Student: What surface of this archaeal blue (type 1) copper domain-containing protein does our nanobody cover?

The target, from a Nitrosopumilales archaeon: MDGSSEQGMPDYDPDVANVPKGHVVEWTNNDSMVHTVTSSIDFGETFDSGLLNSGEKFLISTNDLSLGAYEYMCIVHPWMVSTLVVEE

The starting nanobody: QVQLQESGGGLVQAGGSLRLSCAVSGIIFSEAFMYWYRQAPGKQRELVAIILPDGRTKYADSAKGRFTISRDNTKNTVYLQMDNLKPEDTAVYYCNAILDRVEYWGQGTQVTVSS

Computed backbone of the complex, before any changes:
Amino acid sequence: MDGSSEQGMPDYDPDVANVPKGHVVEWTNNDSMVHTVTSSIDFGETFDSGLLNSGEKFLISTNDLSLGAYEYMCIVHPWMVSTLVVEE
Amino acid sequence: QVQLQESGGGLVQAGGSLRLSCAVSGIIFSEAFMYWYRQAPGKQRELVAIILPDGRTKYADSAKGRFTISRDNTKNTVYLQMDNLKPEDTAVYYCNAILDRVEYWGQGTQVTVSS
Repeated sequence: MDGSSEQGMPDYDPDVANVPKGHVVEWTNNDSMVHTVTSSIDFGETFDSGLLNSGEKFLISTNDLSLGAYEYMCIVHPWMVSTLVVEE
Repeated sequence: QVQLQESGGGLVQAGGSLRLSCAVSGIIFSEAFMYWYRQAPGKQRELVAIILPDGRTKYADSAKGRFTISRDNTKNTVYLQMDNLKPEDTAVYYCNAILDRVEYWGQGTQVTVSS
């Protein structure tokens, strides 16, 4: 799918990702340690990958998200914070 | 001065249970992210369980259904209840805390599960 975005680890790269609504976002854990992709404000109610081992991926469809900014973090490493922006 | 002191480790037969405790001082415990990790000889340290400041929990696949993390904010203590123990659970178990982007570690407690 041409509209896909990919986020790398061990830190989230990039710090802010702008994605059109309807596109799929993919995170890949490229680190040897476990991470999560967890929406920060609600501790994962909006999205939460659970524990991602090295090489594992997490995908969401932005069709299910309202327009706006979604801060997310790794709950294993709470200083790791980034933002997904869903835009038109 | 921040201290994390684990206790409750020991020798147990396979299928048995142990409860680990980690007493925390020197930080605002109710605001801390608390973790249990373990490290078997010759292996990398691995996450076992997480308990968030609001009490929500997450578990590594190896721990799901057998281990329960909990916290008691009145005693500044986090616990790991380990049930149905297996020899592969043999490791040093470490308490870990994160508050205000600062990470703190305990000294570890040995858990040995005999077959």

Tutor: A patch made mostly of loops, mixing hydrophobic and acidic side chains. Every structure and binding outcome here is computed, not measured. Residues are numbered sequentially along each chain, not by an antibody scheme. Each mutant is built on, and compared with, the best design so far, the incumbent.

Student: What does K58H do, in the binder's CDR2?

Tutor: Lys58 has no contacts to describe, because the starting design cannot be placed reliably. The mutant is far more likely to bind, by the model, and becomes the incumbent. His58 hydrogen-bonds to target Asp48 and rests against Ile75. Its compact ring probably suits a spot with both polar and greasy neighbors.

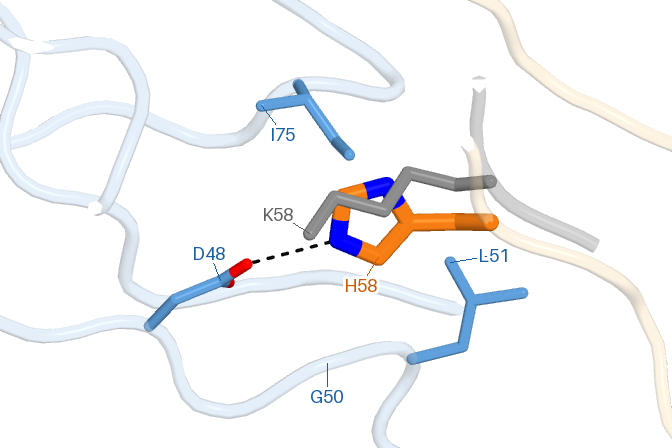
K58H near target Asp48, Gly50, Leu51 and Ile75, with the old side chain gray, the new one orange and target residues blue. Each close-up shows one of several predicted models, with close polar atoms joined by dashes; the description keeps to bonds found in a majority of the models.

Student: In CDR1, Phe33 lies against target Phe43, Met73 and Pro78. What about F33R?

Tutor: Predicted binding becomes far less likely. No reliable pose emerges, but a charge is plausibly unwelcome among those hydrophobic residues.

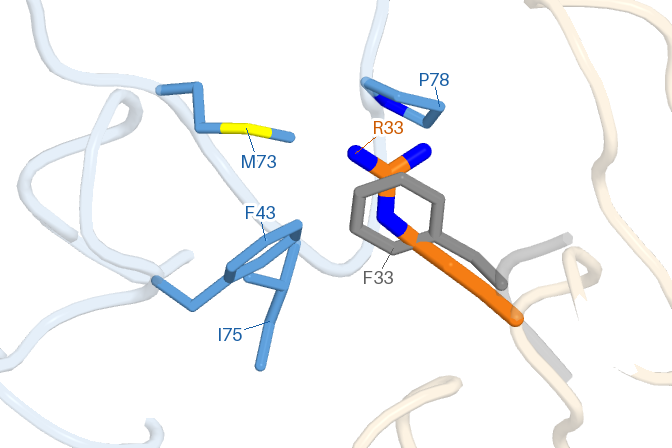
F33R beside target Phe43, Met73, Ile75 and Pro78.

Student: And Y35H, R56Y and I98A together?

Tutor: Tyr35 hydrogen-bonds to the target's Ile75 backbone and touches Val76. Arg56 contacts target Phe43, bonds to its backbone and forms a salt bridge with Glu45. Ile98, in CDR3, meets target Pro78 and Trp79. The model finds this mutant less likely to bind. His35 bonds to the target's Val76 backbone instead, Tyr56 keeps only the Phe43 packing, and Ala98 retains both partners. The pose shifts too, so no single swap can be blamed.

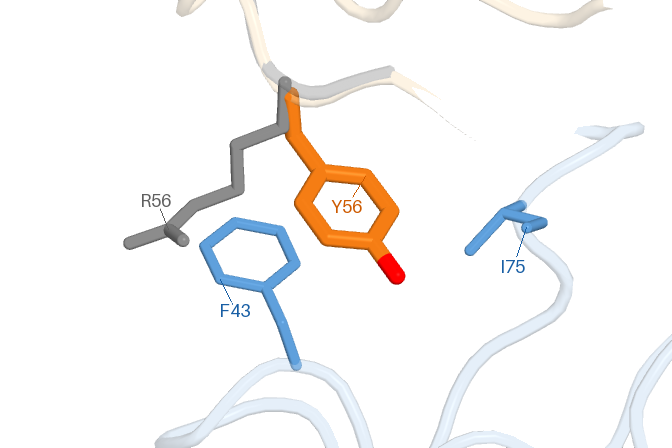
R56Y near target Phe43 and Ile75, with the old binder overlaid on the new pose.

Student: How about L52F, D54G and R101V?

Tutor: Leu52 sits against target Phe43 and Ile75, Asp54 also touches Phe43, and Arg101 grazes target Trp79. Binding is less likely, by the model. Phe52 additionally reaches target Thr38, but Gly54 and Val101 make no lasting contact, and binder Phe33 loses target Met73 and Pro78. The larger ring may unsettle its neighbors, though its effect is not isolated.

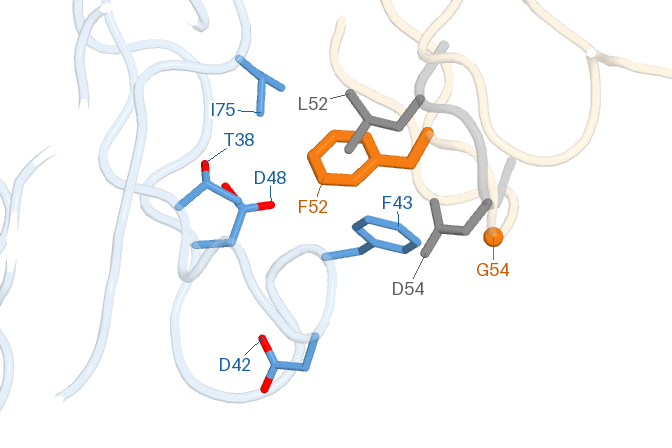
L52F and D54G among target Thr38, Asp42, Phe43, Asp48 and Ile75.

Student: What if Y35R alone replaces the tyrosine beside target Ile75 and Val76?

Tutor: That lowers the modeled likelihood of binding. Arg35 hydrogen-bonds to the backbone of both, yet the packing against Val76 goes. An extra bond apparently does not make up for the ring.

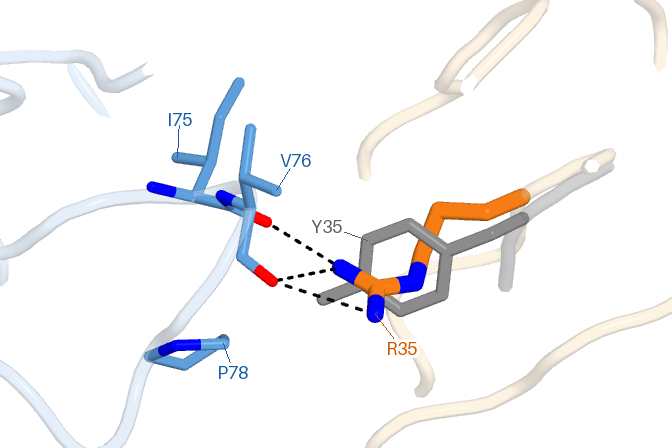
Y35R near target Ile75, Val76 and Pro78.

Student: What happens with F33L, I50L and I98T?

Tutor: Phe33 and Ile98 share target Pro78 among their contacts, while binder Ile50 leans on target Ile75. This combination is predicted to be far less likely to bind. It has no dependable pose, perhaps because three hydrophobic contacts are reshaped at once.

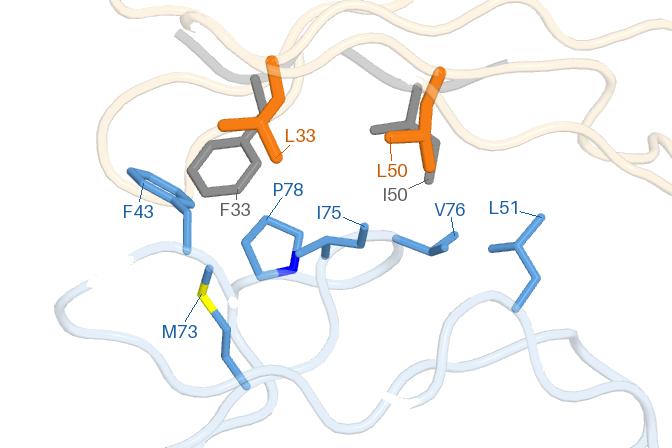
F33L and I50L with target Phe43, Leu51, Met73, Ile75, Val76 and Pro78.

Student: Binder Arg101 only brushes target Trp79. What does R101L change?

Tutor: By the model, binding is about as likely as before, so the incumbent stays. Leu101 settles against target Pro78 and Trp79, but that added contact seems to count for little.

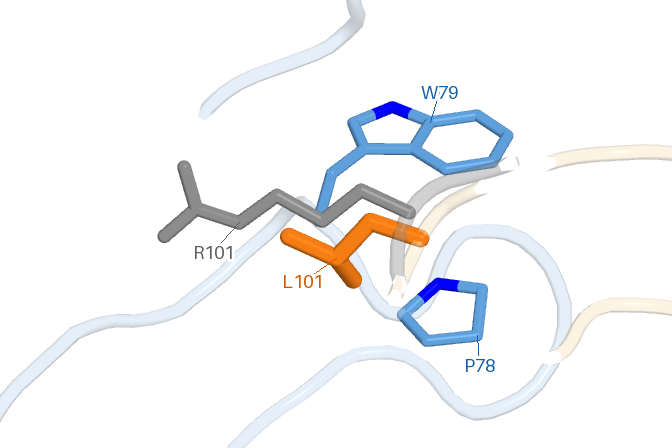
R101L beside target Pro78 and Trp79.

Student: And Y35L, H58K and Y59P?

Tutor: Tyr35 and His58 hydrogen-bond to target Ile75 and Asp48 respectively, and Tyr59 skims target Leu51. The predicted chance of binding falls sharply. The model cannot place this mutant with confidence. Restoring the starting lysine is a plausible cause, but losing Tyr35 or constraining the backbone with proline could also matter.

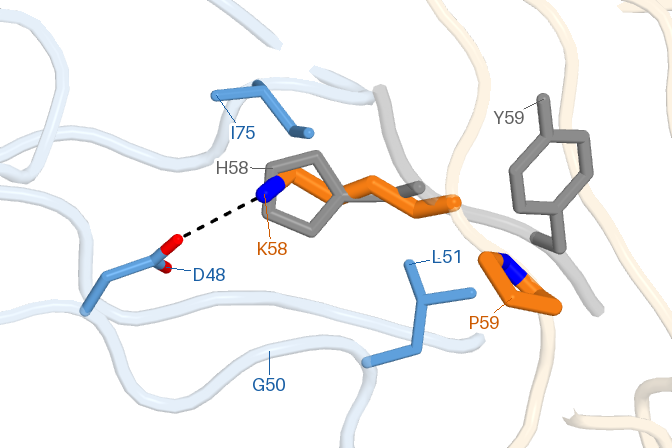
H58K and Y59P near target Asp48, Gly50, Leu51 and Ile75.

Student: What of D54T, R56N and I98Y?

Tutor: Asp54 touches target Phe43, Arg56 holds target Phe43 and Glu45, and Ile98 meets target Pro78 and Trp79. The prediction is essentially unchanged, and the swaps are not kept. Thr54 and Tyr98 preserve their positions' contacts, while Asn56 hardly reaches the target. Gains elsewhere, including a hydrogen bond from binder Asp61 to target Asn53, may offset the lost salt bridge.

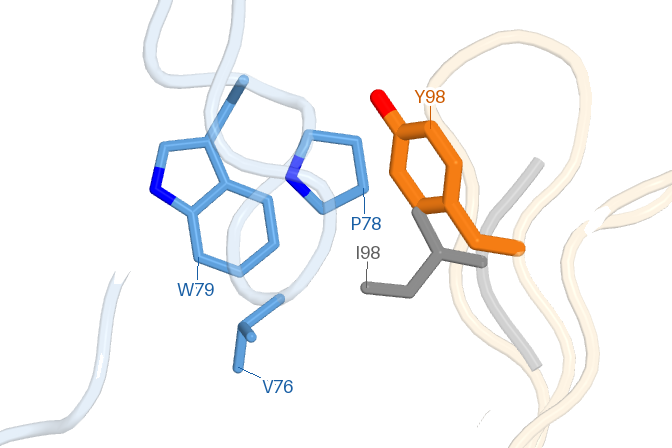
I98Y beside target Val76, Pro78 and Trp79.

Student: Staying with Asp54, next to target Phe43, what does D54S do?

Tutor: The model rates it more likely to bind, making it the new incumbent. Ser54 still touches Phe43, while binder Arg56 gives up packing there and gains a salt bridge with target Asp48. Removing a negative charge near the target's acidic loop probably helps.

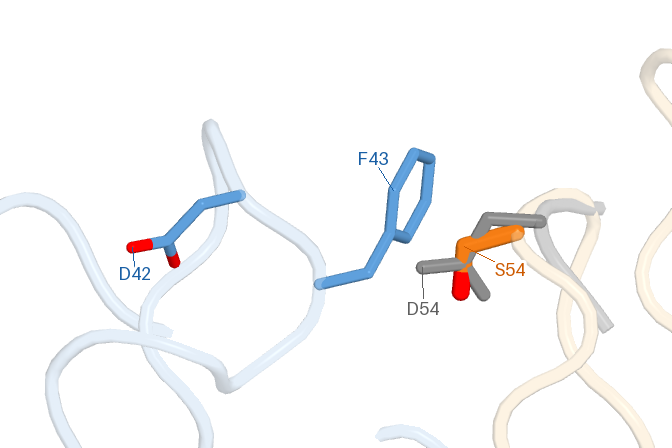
D54S beside target Asp42 and Phe43.

Student: In this incumbent, Arg101 rests against target Trp79. How does R101L fare here?

Tutor: It is about equally likely to bind, by the model, and Arg101 stays. Leucine again covers target Pro78 and Trp79, reinforcing the impression that extra packing from this position adds little.

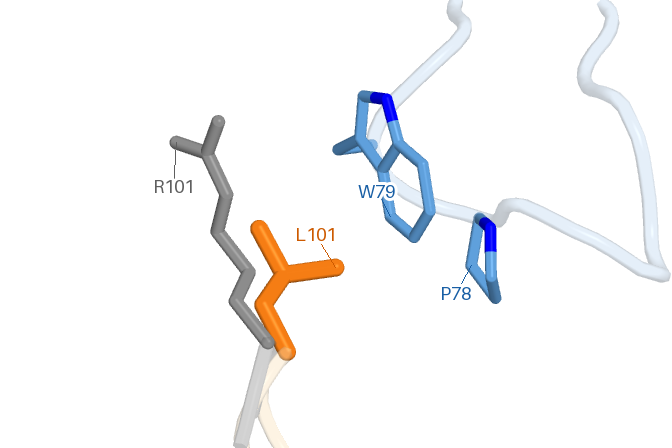
R101L with target Pro78 and Trp79.

Student: And L52N, where the leucine meets target Phe43 and Ile75?

Tutor: Far less likely to bind, the model says. Asn52 loses Ile75 and scarcely reaches Phe43. Asparagine is close to leucine in size but polar, which suggests this spot needs a hydrophobic surface.

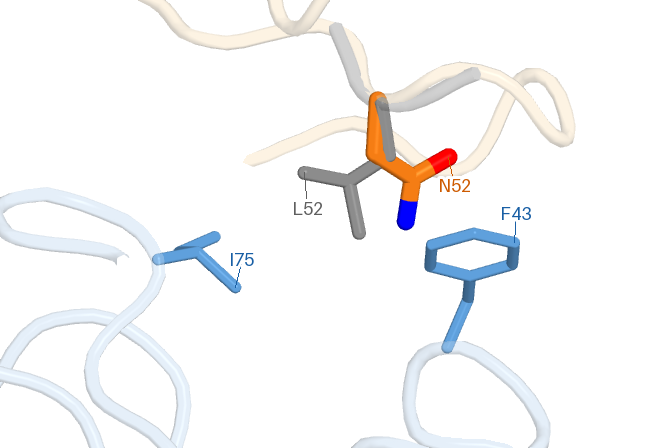
L52N near target Phe43 and Ile75.

Student: What comes of F33M, S54N and L99R?

Tutor: Phe33 contacts target Phe43, Met73 and Pro78, Ser54 touches that same Phe43, and Leu99 has no stable partner. Predicted binding becomes more likely, and all three swaps enter the incumbent. Met33 keeps Phe43 and Pro78, and Arg99 still has no stable partner. Asn54 hydrogen-bonds to target Glu45 and the backbone of Asp42 and Phe43. Those bonds are an attractive explanation, but no mutant isolates that swap.

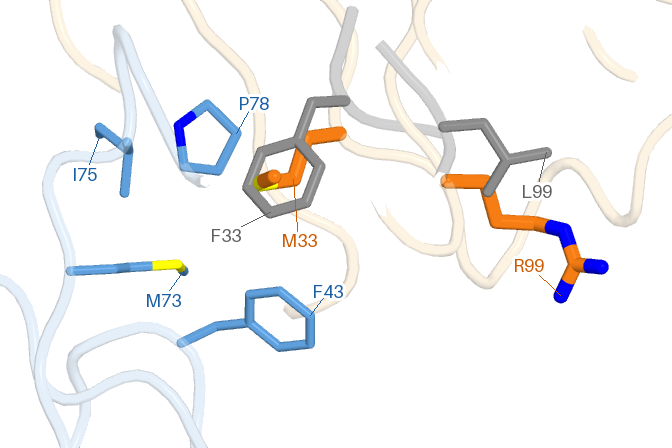
F33M and L99R with target Phe43, Met73, Ile75 and Pro78.

Student: Leu52 still lies against target Phe43 and Ile75. What about L52Y?

Tutor: The model makes binding much less likely. Tyr52 keeps both partners, reaches target Thr38 and hydrogen-bonds to Asp48. However, binder Met33 loses target Phe43 and Pro78, and binder Asn54 loses its bond to Glu45. The bulky ring seems to gain contacts at its neighbors' expense.

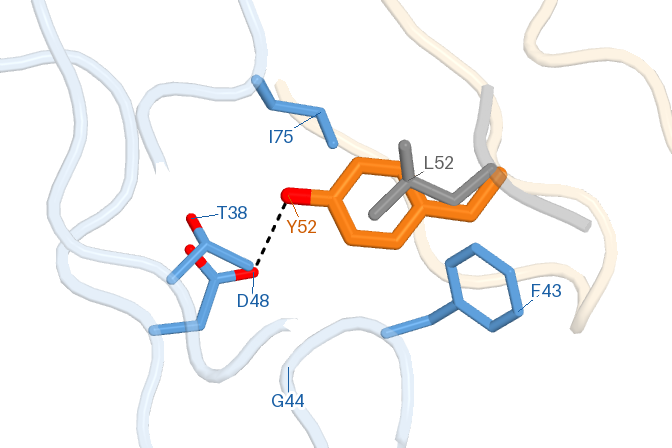
L52Y among target Thr38, Phe43, Gly44, Asp48 and Ile75.

Student: Binder His58 now bonds to target Asp48 and touches Leu51 and Ile75. What does H58K do alone?

Tutor: It leaves the design far less likely to bind, by the model. Lys58 forms a salt bridge with Asp48 and lies against target Gly50, Leu51 and Ile75, so the contacts do not explain the drop. It does agree with the first mutant, and histidine's more rigid shape may be what matters.

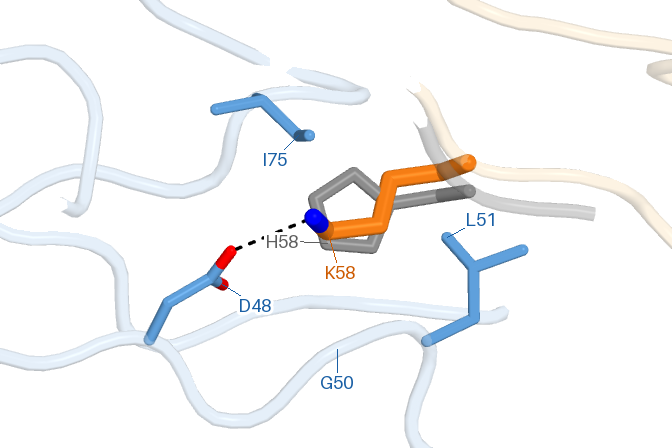
H58K beside target Asp48, Gly50, Leu51 and Ile75.

Student: How do N54G, R56P and D100E fare?

Tutor: Asn54 bonds to target Asp42, Phe43 and Glu45, Arg56 touches target Gly44 and pairs with Asp48, and binder Asp100 has no persistent contact. The mutant is computed to be less likely to bind. None of the new residues engages the target steadily, so the lost polar contacts at 54 and 56 are the likeliest cause.

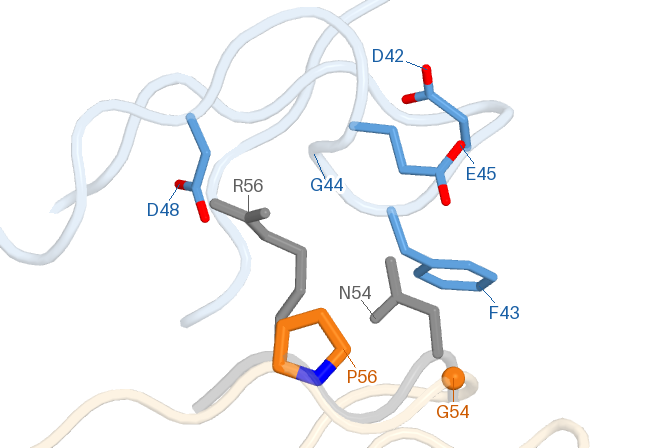
R56P and N54G near target Asp42, Phe43, Gly44, Glu45 and Asp48.

Student: What about Y35F, L52I and H58Y?

Tutor: All three old residues contact target Ile75, with Leu52 also reaching target Phe43, and His58 target Asp48 and Leu51. The modeled likelihood of binding drops. Ile52 and Tyr58 keep those partners, but Phe35, lacking the hydroxyl, loses the backbone hydrogen bond. Binder Asn54 also lets go of target Asp42 and Glu45. Either loss could contribute.

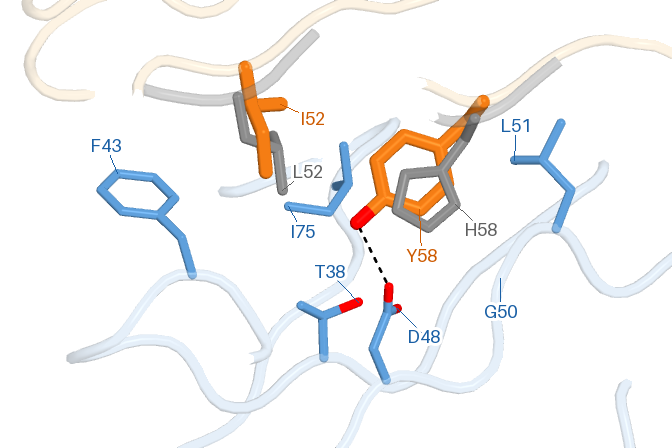
H58Y and L52I with target Thr38, Phe43, Asp48, Gly50, Leu51 and Ile75.

Student: And N54H, replacing the asparagine bonded to target Asp42, Phe43 and Glu45?

Tutor: By the model, that is less likely to bind. His54 rests on Phe43 but makes none of those hydrogen bonds, supporting the idea that asparagine's small amide fits this loop.

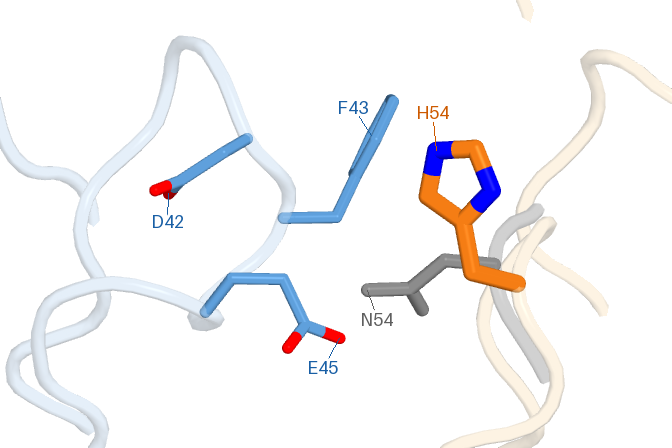
N54H beside target Asp42, Phe43 and Glu45.

Student: Which design comes out best overall?

Tutor: The incumbent carrying F33M, D54N, K58H and L99R: QVQLQESGGGLVQAGGSLRLSCAVSGIIFSEAMMYWYRQAPGKQRELVAIILPNGRTHYADSAKGRFTISRDNTKNTVYLQMDNLKPEDTAVYYCNAIRDRVEYWGQGTQVTVSS

The model is confident of its interface and finds it far more likely to bind than the start.

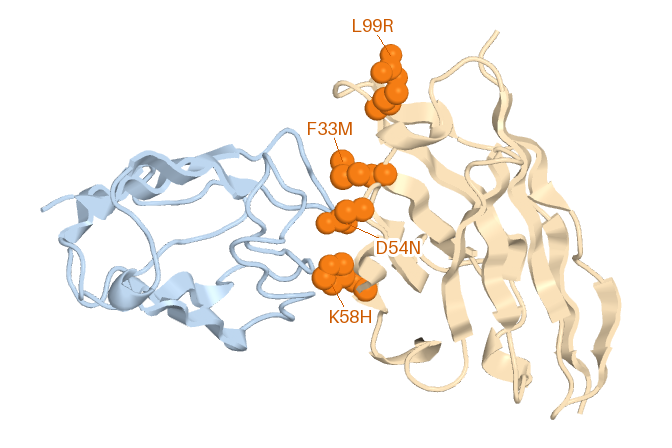
The whole final complex, target pale blue and binder pale orange, with side chains that differ from the start as orange spheres.

Student: So what does this target want from a binder?

Tutor: The predictions favor hydrophobic cover for target Phe43, Ile75 and Pro78, with polar partners for the acidic loop, supplied largely by CDR2. On the binder, the clearest preferences are histidine at 58, bonding to target Asp48, and a medium-sized hydrophobic residue, leucine, at 52. They also favor methionine or phenylalanine at 33, tyrosine at 35 and a small neutral hydrogen-bonding residue such as asparagine at 54. Arg56 offers a salt bridge and Ile50 and Ile98 add packing, though none is changed alone.

They disfavor lysine at 58, arginine at 33 or 35, aspartate or histidine at 54, and polar or bulky aromatic residues at 52. Extra packing from 101 brings no clear predicted gain, and a new contact is worth judging alongside whatever its neighbors lose.